# Design review: a minibinder against a Bacteroidota ABM domain-containing protein

The target was an ABM domain-containing protein from Bacteroidota, or possibly one domain of it. Its binding site combined a helical surface, rich in phenylalanine and bordered by basic residues, with a largely polar strand.

Target sequence: MVIEYIRYQVELSGREAFLAAYTQAAAQLDASPYCLTYQLSECLEEAGQFILRIEWTSAGEHLDGFRKSDLFPAFFAHVKGFFTSIQEMRHYQFIPLHGKKEPAA

Starting 79-residue minibinder: QKKKELAKEIKEIIKELIEILIEFKKRMKEPPPPEPPSSFDRYFHGSGHEDRNFQFIIRFLIEMLDSLEELREKLKKKQ

Predicted structure:
């Protein structure tokens, strides 16, 4: 399992368009059997900074199963206007140190 | 026919990715603003971190271009 982190700086005037674009692009992530999860978060300290976290089954399946499939052109068509907003893109090996708790009611 | 339409769409996406790649290469070549007045600030605001981030983005964009060209070639090989 590999974790992809993409950090964006989005001008506040483009914030709603950014969110709408990634909401639409989520359909291509949902359609991929190699995308396990995706999460979009906005920085509390700096409005307009976003981080997209995607869990892929493996680096090879991300490449061969998503980027080399017809899902990627469809994904790109939604989000291409924000590619120049990327400030950082990195891939991390999953380390099996994790925990999860149920949220309080 | 769908394969021909997808191959044309991928060709346009490749052109768009190339424009994005050119933009990131421009950002790497532009000098940063003058350095902060202290050596301490230089440790935390060194241009090396920004260049490395753009280097990784450029590398990934090149990988995306290679992947799209491979997909486009597969679609054309049905001839």
């Amino acid at each position: 399992m590999v974790i992809e982190y993409i950090r964006y700086q989005v001008e506040l005037s483009g914030r709603e368009a950014f969110l709408a674009a990634y909401t639409q692009a989520a359909a291509q992530l949902d359609a991929s059997p190699y995308c396990l999860t995706y999460q979009l978060s906005e920085c509390l300290e700096e409005a307009g900074q976003f981080i997209l976290r995607i869990e892929w089954t493996s680096a090879g399946e991300h490449l061969d199963g998503f980027r080399k499939s017809d899902l990627f052109p469809a994904f790109f068509a939604h989000v291409k206007g924000f590619f120049t907003s990327i400030q950082e893109m990195r891939h991390y090996q999953f380390i099996p140190l994790h925990g999860k708790k149920e949220p309080a009611a | 026919q769908k394969k021909k339409e997808l191959a044309k769409e991928i060709k346009e996406i490749i052109k768009e990715l190339i424009e994005i790649l050119i933009e990131f290469k421009k950002r790497m070549k532009e000098p940063p603003p003058p350095e902060p007045p202290s050596s301490f600030d230089r440790y935390f605001h060194g241009s090396g971190h920004e260049d490395r981030n753009f280097q990784f983005i450029i590398r990934f964009l090149i990988e995306m271009l290679d992947s799209l060209e491979e997909l486009r070639e597969k679609l054309k090989k049905k001839q």

The binder's first helix lay along target Pro73, Phe76, Lys80, Phe83 and Thr84. Its third helix met target Arg67, Lys68, Phe72 and Phe83, as well as the stretch from Ile86 to His91.

All structures and binding effects described here were predicted by a model, and none is an experimental finding. Each trial was built on and compared with the reference, meaning the best design up to that point, initially the starting sequence.

## Trial 1: I57L, M64I and K74R

In this model, I57L, M64I and K74R together appeared to leave the binder far worse at binding. Binder Ile57 had rested against target Ile86, Gln87 and Glu88, and Met64 against target Phe72 and Phe83, while Lys74 had no stable contact. The variant could not be placed reliably on the target. Altered branching at two packing positions may have spoiled the fit, but this trial could not separate the substitutions.

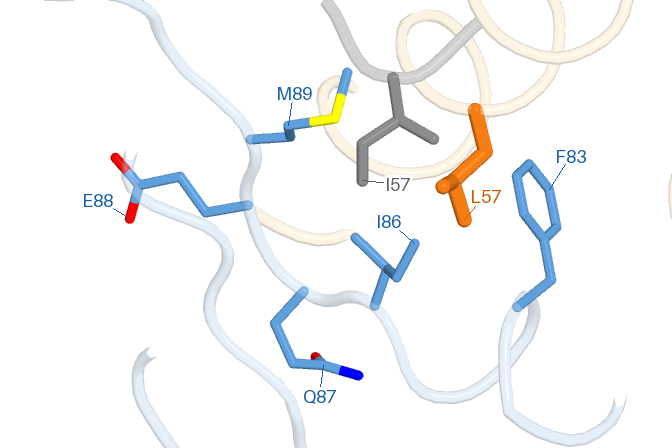
I57L, with the old side chain in gray, the new in orange, and target Phe83, Ile86, Gln87, Glu88 and Met89 in blue. Throughout, dashed lines are the polar contacts of just the one model drawn; only those that persist from model to model count as bonds in the text.

## Trial 2: F24I

Carrying F24I, the binder was predicted to bind far worse than the reference. Binder Phe24 had packed against target Phe83 and Thr84, whereas isoleucine made no lasting contact. Binder Ile20 also lost target Phe76, and Ile57 lost target Glu88. Hydrophobicity alone seemed insufficient without the ring's reach and breadth.

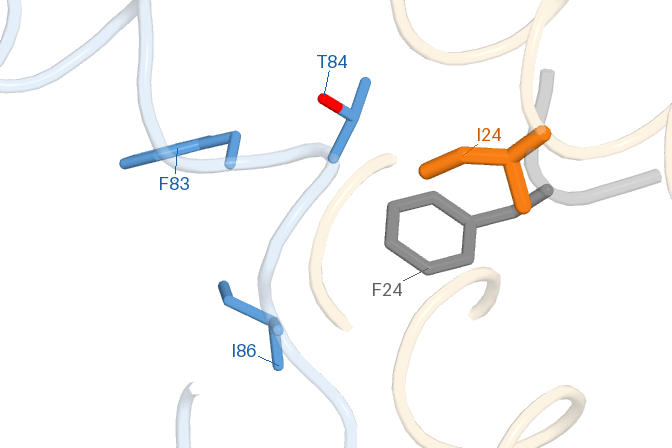
F24I beside target Phe83, Thr84 and Ile86.

## Trial 3: E16D

With E16D, predicted affinity stayed about level with the reference. The shorter aspartate gave up packing against target Lys80 but kept the salt bridge to it and the contact with target Phe76. Side-chain length apparently mattered little while the charge pair survived. The substitution was not carried forward.

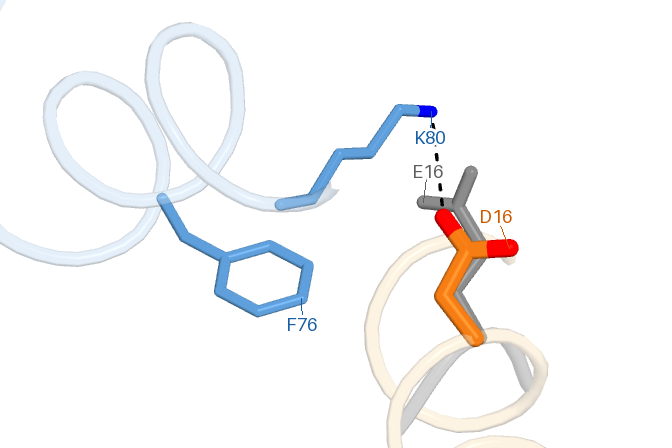
E16D with target Phe76 and Lys80.

## Trial 4: R27M

The R27M variant was predicted to engage the target less strongly than the reference did. Binder Arg27 had hydrogen-bonded to the backbone of target Thr84. Methionine, whose side chain cannot donate such a bond, only grazed that residue, which probably explained the loss.

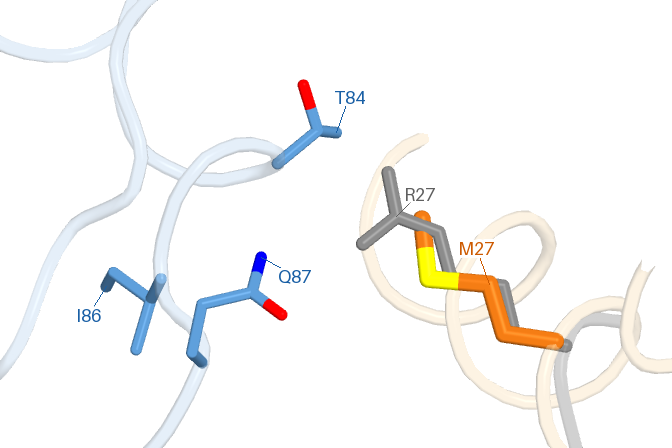
R27M near target Thr84, Ile86 and Gln87.

## Trial 5: F24M, S67Y and E70D

Compared with the reference, the binder carrying F24M, S67Y and E70D showed a large loss of predicted affinity. Binder Phe24 had covered target Phe83 and Thr84. Binder Ser67 and Glu70 had both touched target Lys68, the latter with a salt bridge. No dependable bound structure emerged, so the missing ring at 24, added bulk at 67 and shorter acid at 70 all remained possible causes.

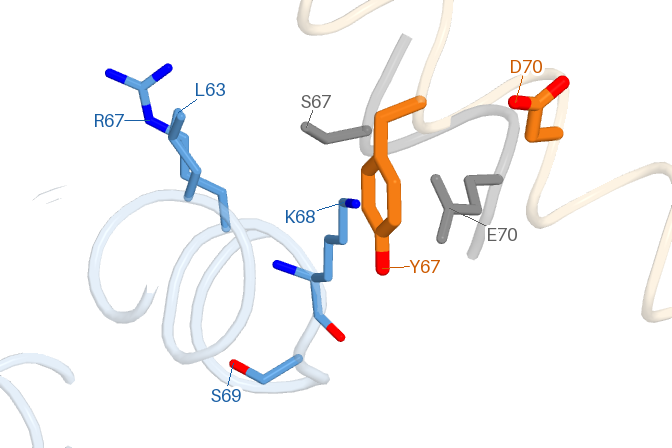
S67Y and E70D with target Leu63, Arg67, Lys68 and Ser69.

## Trial 6: E70K

In the model, E70K appeared to make the binder worse at binding. The packing and salt bridge between binder Glu70 and target Lys68 gave way to two positive charges close together. Exchanging attraction for repulsion was the likely cost.

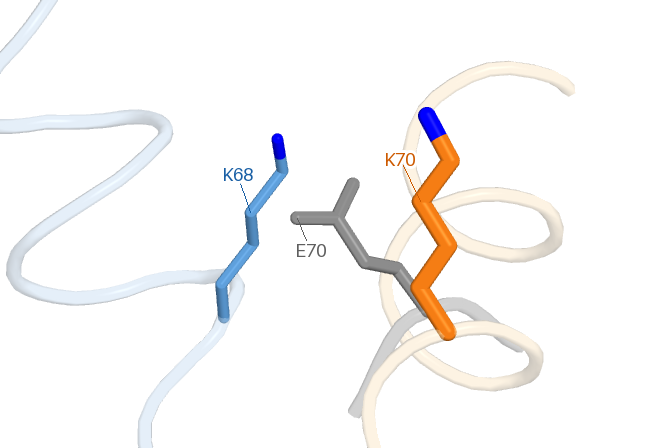
E70K opposite target Lys68.

## Trial 7: E63Q

Carrying E63Q, the binder was expected to bind much like the reference. Binder Glu63 had formed a salt bridge with target Arg67, which the neutral glutamine scarcely touched. That bridge seemed to contribute little, perhaps because pairing charges also means removing water from them. The reference kept its glutamate.

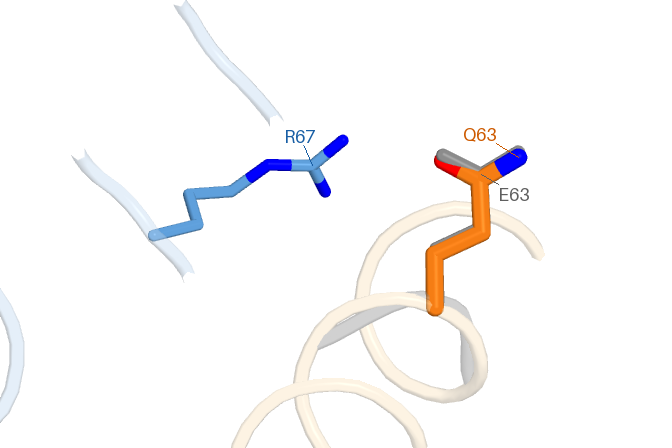
E63Q next to target Arg67.

## Trial 8: E9K, L17G and N53L

With E9K, L17G and N53L, computed affinity fell far below that of the reference. Binder Glu9 had only brushed target Pro73, but Leu17 had packed against target Phe76 and Phe83. Binder Asn53 had touched target Glu88 and hydrogen-bonded to target Arg90. The variant's placement was too uncertain to show new contacts. Glycine removes packing surface and destabilizes helices, and a leucine side chain cannot hydrogen-bond, so either could have contributed.

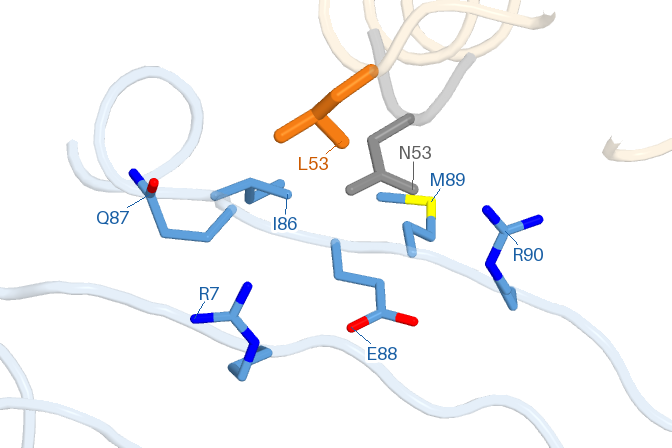
N53L among target Arg7, Gln87, Glu88 and Arg90.

## Trial 9: E12Q, F56W and F60E

The variant with E12Q, F56W and F60E was predicted to engage the target more strongly than the reference did. Binder position 12 had no persistent contact in either form, and Trp56 lay against target Arg90 as phenylalanine had. Binder Phe60 had touched target His62, Arg67, Met89 and His91; glutamate kept the Met89 contact and formed a salt bridge with Arg67.

Binder Glu63 also gained contact with target Leu63, and Met64 with target Arg67 and Met89. The new charge pair and added packing offered a plausible explanation, although no substitution was isolated. All three were carried into the new reference.

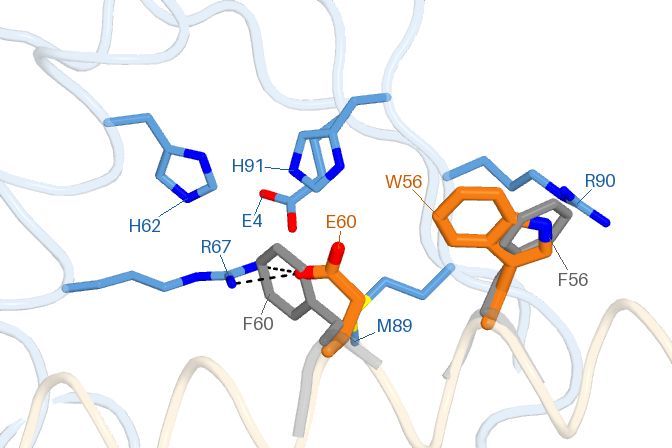
F60E and F56W with target His62, Arg67, Met89, Arg90 and His91.

## Trial 10: I57R

Relative to the new reference, the binder carrying I57R showed a large loss of modelled affinity. Binder Ile57 had sat against target Ile86 and Gln87, and with arginine no convincing complex was found. A long, charged side chain probably could not be accommodated where a compact hydrophobic one had fitted.

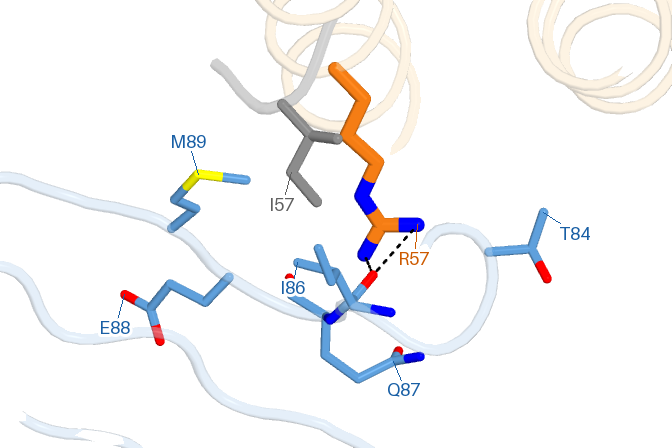
I57R near target Ile86, Gln87, Glu88 and Met89.

## Trial 11: R27I

R27I appeared, in this model, to leave the binder worse at binding. Isoleucine lost the hydrogen bond to the backbone of target Thr84 and found no steady partner, while binder Glu16 lost its packing against target Phe76. Together with the methionine result, this suggested that the position favored a long hydrogen-bond donor.

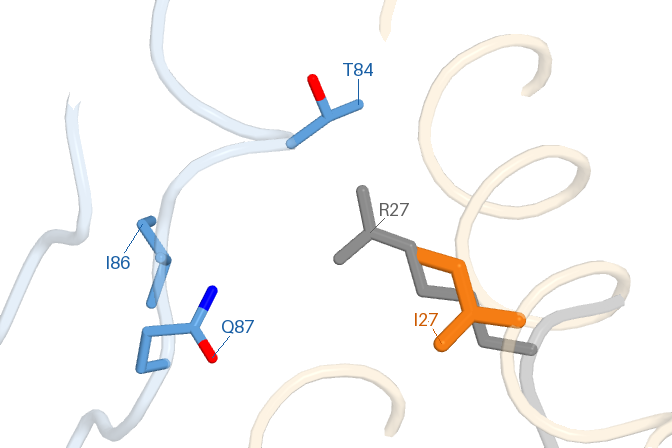
R27I beside target Thr84, Ile86 and Gln87.

## Trial 12: M64I

Carrying M64I, the binder was predicted to bind far worse than the reference. Binder Met64 had reached target Arg67, Phe72, Phe83 and Met89, but isoleucine retained only Arg67 and Phe72. The first helix also suffered, as binder Glu16 and Ile20 lost target Phe76 and Leu17 lost target Phe83. Methionine's long, flexible chain seemed to help seat both helices, and its removal may also have contributed to the outcome of trial 1.

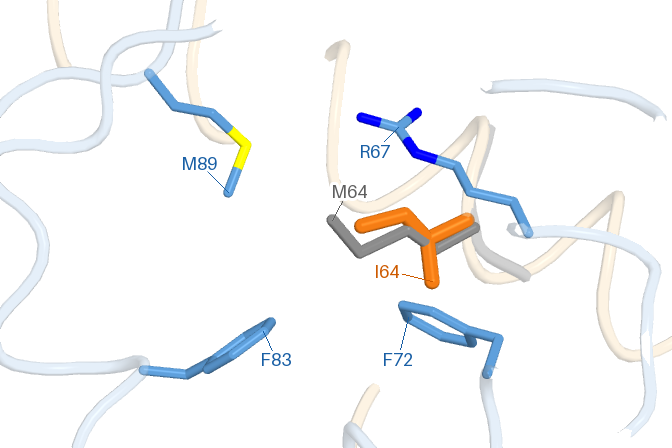
M64I among target Arg67, Phe72, Phe83 and Met89.

## Trial 13: I13N, R27M and W56F

With I13N, R27M and W56F, the predicted affinity of the reference was roughly retained. Binder Ile13 had packed against target Pro73 and Phe76; asparagine kept Phe76 and hydrogen-bonded to the Pro73 backbone. Binder Met27 lost the bond to target Thr84, while Phe56 stayed against target Arg90.

Binder Leu6 and Glu9 gained contact with target Pro73, but Glu16 and Ile20 lost target Phe76, and Leu17 lost target Phe83. Since R27M alone had been unfavorable earlier, gains and losses may have cancelled. None of these substitutions was kept.

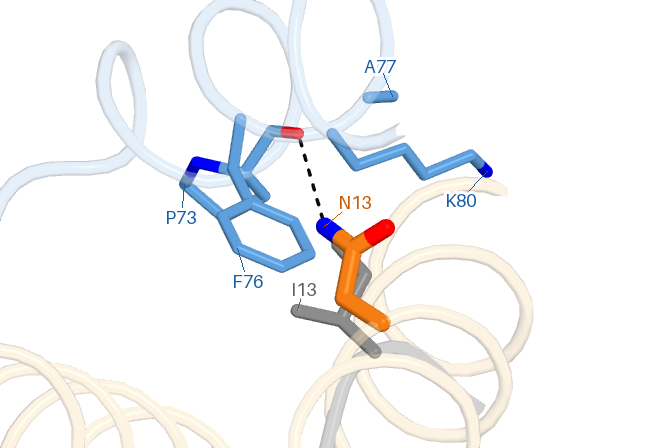
I13N with target Pro73, Phe76, Ala77 and Lys80.

## Trial 14: W56Q

The W56Q variant was computed to engage the target more strongly than the reference did. Glutamine lay against target Arg90 as tryptophan had, and binder Asn53 gained a hydrogen bond to the backbone of target Gln87. Removing the bulky indole may have let this part of the helix settle against the strand. This variant became the reference.

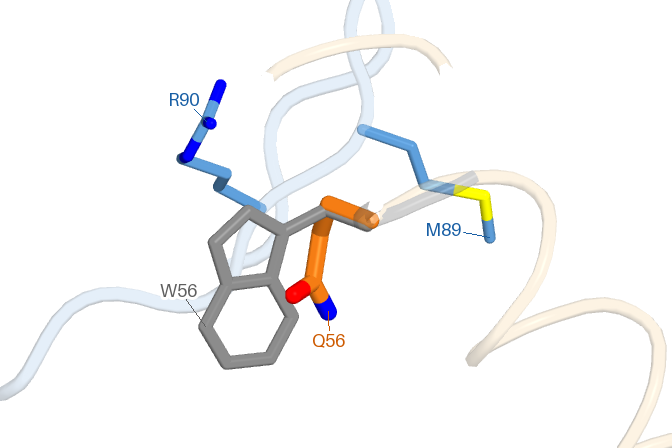
W56Q beside target Met89 and Arg90.

## Trial 15: I13D, L61M and K74R

Compared with that reference, the binder carrying I13D, L61M and K74R showed a loss of predicted affinity. Binder Asp13 kept target Phe76, lost Pro73 and formed a salt bridge with target Lys80. Binder Met61 touched target Phe83 as leucine had, and position 74, previously unengaged, hydrogen-bonded to the backbone of target Lys68.

However, binder Glu16 and Ile20 again lost target Phe76, and Leu17 lost target Phe83. The added polar contacts apparently did not repay the lost packing, though no single substitution could be blamed.

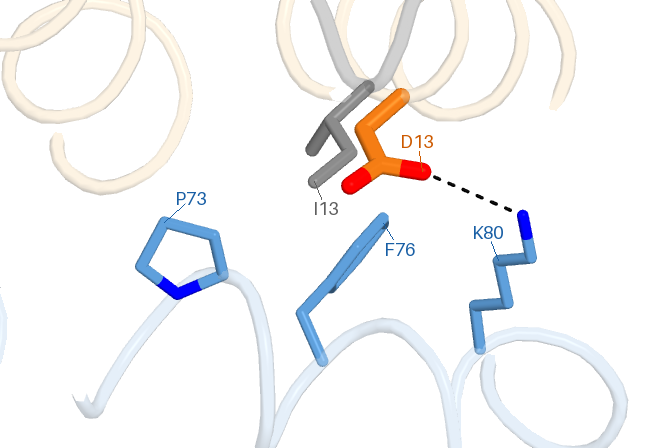
I13D near target Pro73, Phe76 and Lys80.

## Trial 16: S67D

In this model, S67D appeared to weaken binding. Like serine, aspartate touched target Arg67 and Lys68, and it added a salt bridge to Arg67, while binder Glu63 lost contact with target Leu63. These contacts did not clearly explain the result. One possibility was repulsion from placing another acid among binder Glu60, Glu63 and Glu70.

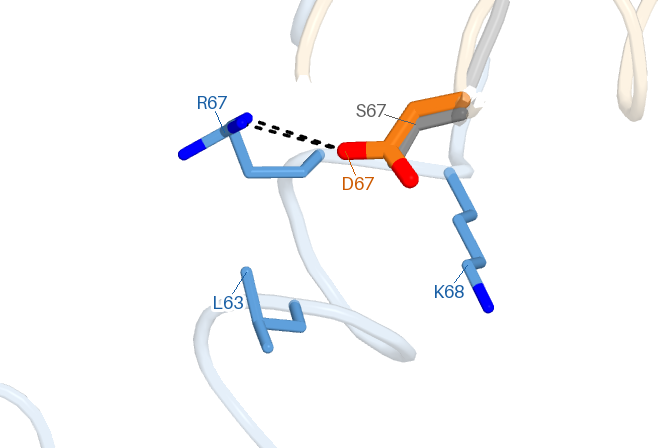
S67D with target Leu63, Arg67 and Lys68.

## Trial 17: Q56F

Carrying Q56F, the binder was predicted to bind about as well as the reference. Phenylalanine preserved the packing against target Arg90, and binder Glu60 gained contact with target His91. The benefit in trial 14 therefore seemed to come more from removing tryptophan than from glutamine's polarity. The reference kept Gln56.

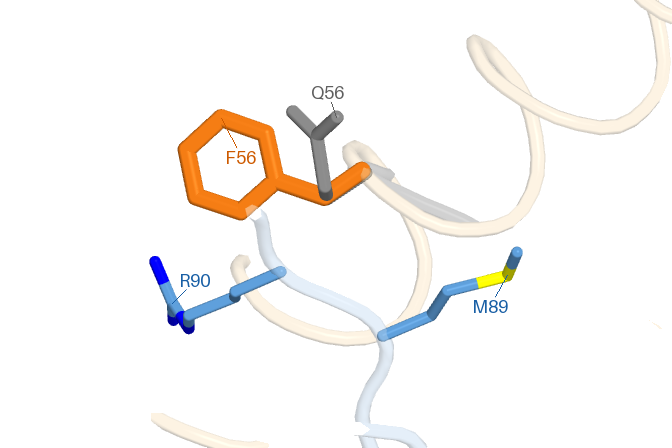
Q56F next to target Met89 and Arg90.

## Trial 18: I57L

With I57L, computed affinity diminished relative to the reference. Leucine kept contact with target Ile86 but exchanged Gln87 for Met89, and binder Asn53 lost its hydrogen bond to the target Gln87 backbone. Because leucine and isoleucine are isomers, the result pointed to side-chain shape as important for seating the helix against the strand.

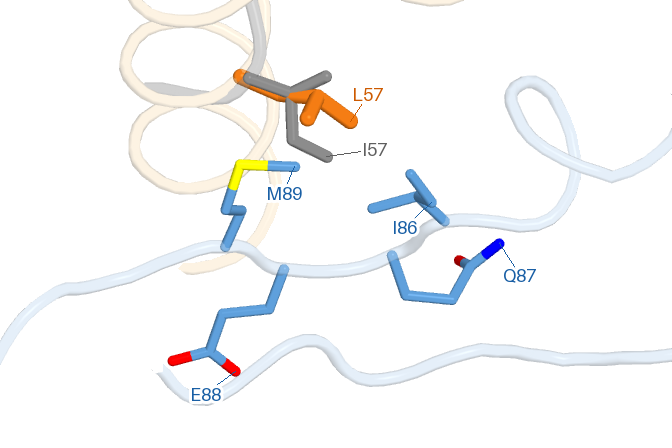
I57L with target Ile86, Gln87, Glu88 and Met89.

## The final design

The best design was the variant from trial 14, which differed from the start by E12Q, F56Q and F60E. It was predicted to bind better than the starting design, and its interface was modelled with confidence.

Final sequence: QKKKELAKEIKQIIKELIEILIEFKKRMKEPPPPEPPSSFDRYFHGSGHEDRNFQQIIRELIEMLDSLEELREKLKKKQ

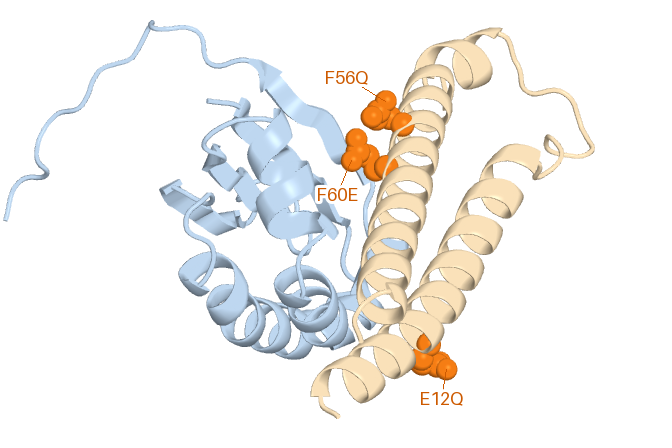
The whole final complex, with the target in pale blue, the binder in pale orange and the side chains changed from the start as orange spheres.

## What this target wants from a binder

The predictions favored close hydrophobic packing over target Phe72, Pro73, Phe76 and Phe83, supplied mainly by binder Ile13, Leu17, Ile20, Phe24, Leu61, Met64 and Leu68. The clearest preferences were for an aromatic ring at binder position 24, flexible methionine at 64 and isoleucine at 57, beside target Ile86 and Gln87.

Around that core, they favored binder Arg27 for reaching the backbone of target Thr84, and acids at binder positions 16 and 70 facing target Lys80 and Lys68, respectively. Binder Glu60 opposite target Arg67 belonged to a favorable combination, and Asn53 hydrogen-bonded to the target strand, though neither was tested alone. Binder position 56 accepted glutamine or phenylalanine, and 63 tolerated glutamine while 60 was still phenylalanine.

In the binder, the predictions argued against isoleucine at 24 or 64, arginine or leucine at 57, nonpolar residues at 27, tryptophan at 56, aspartate at 67 and lysine at 70. An extra salt bridge did not reliably improve predicted binding, particularly when existing packing was lost along with it.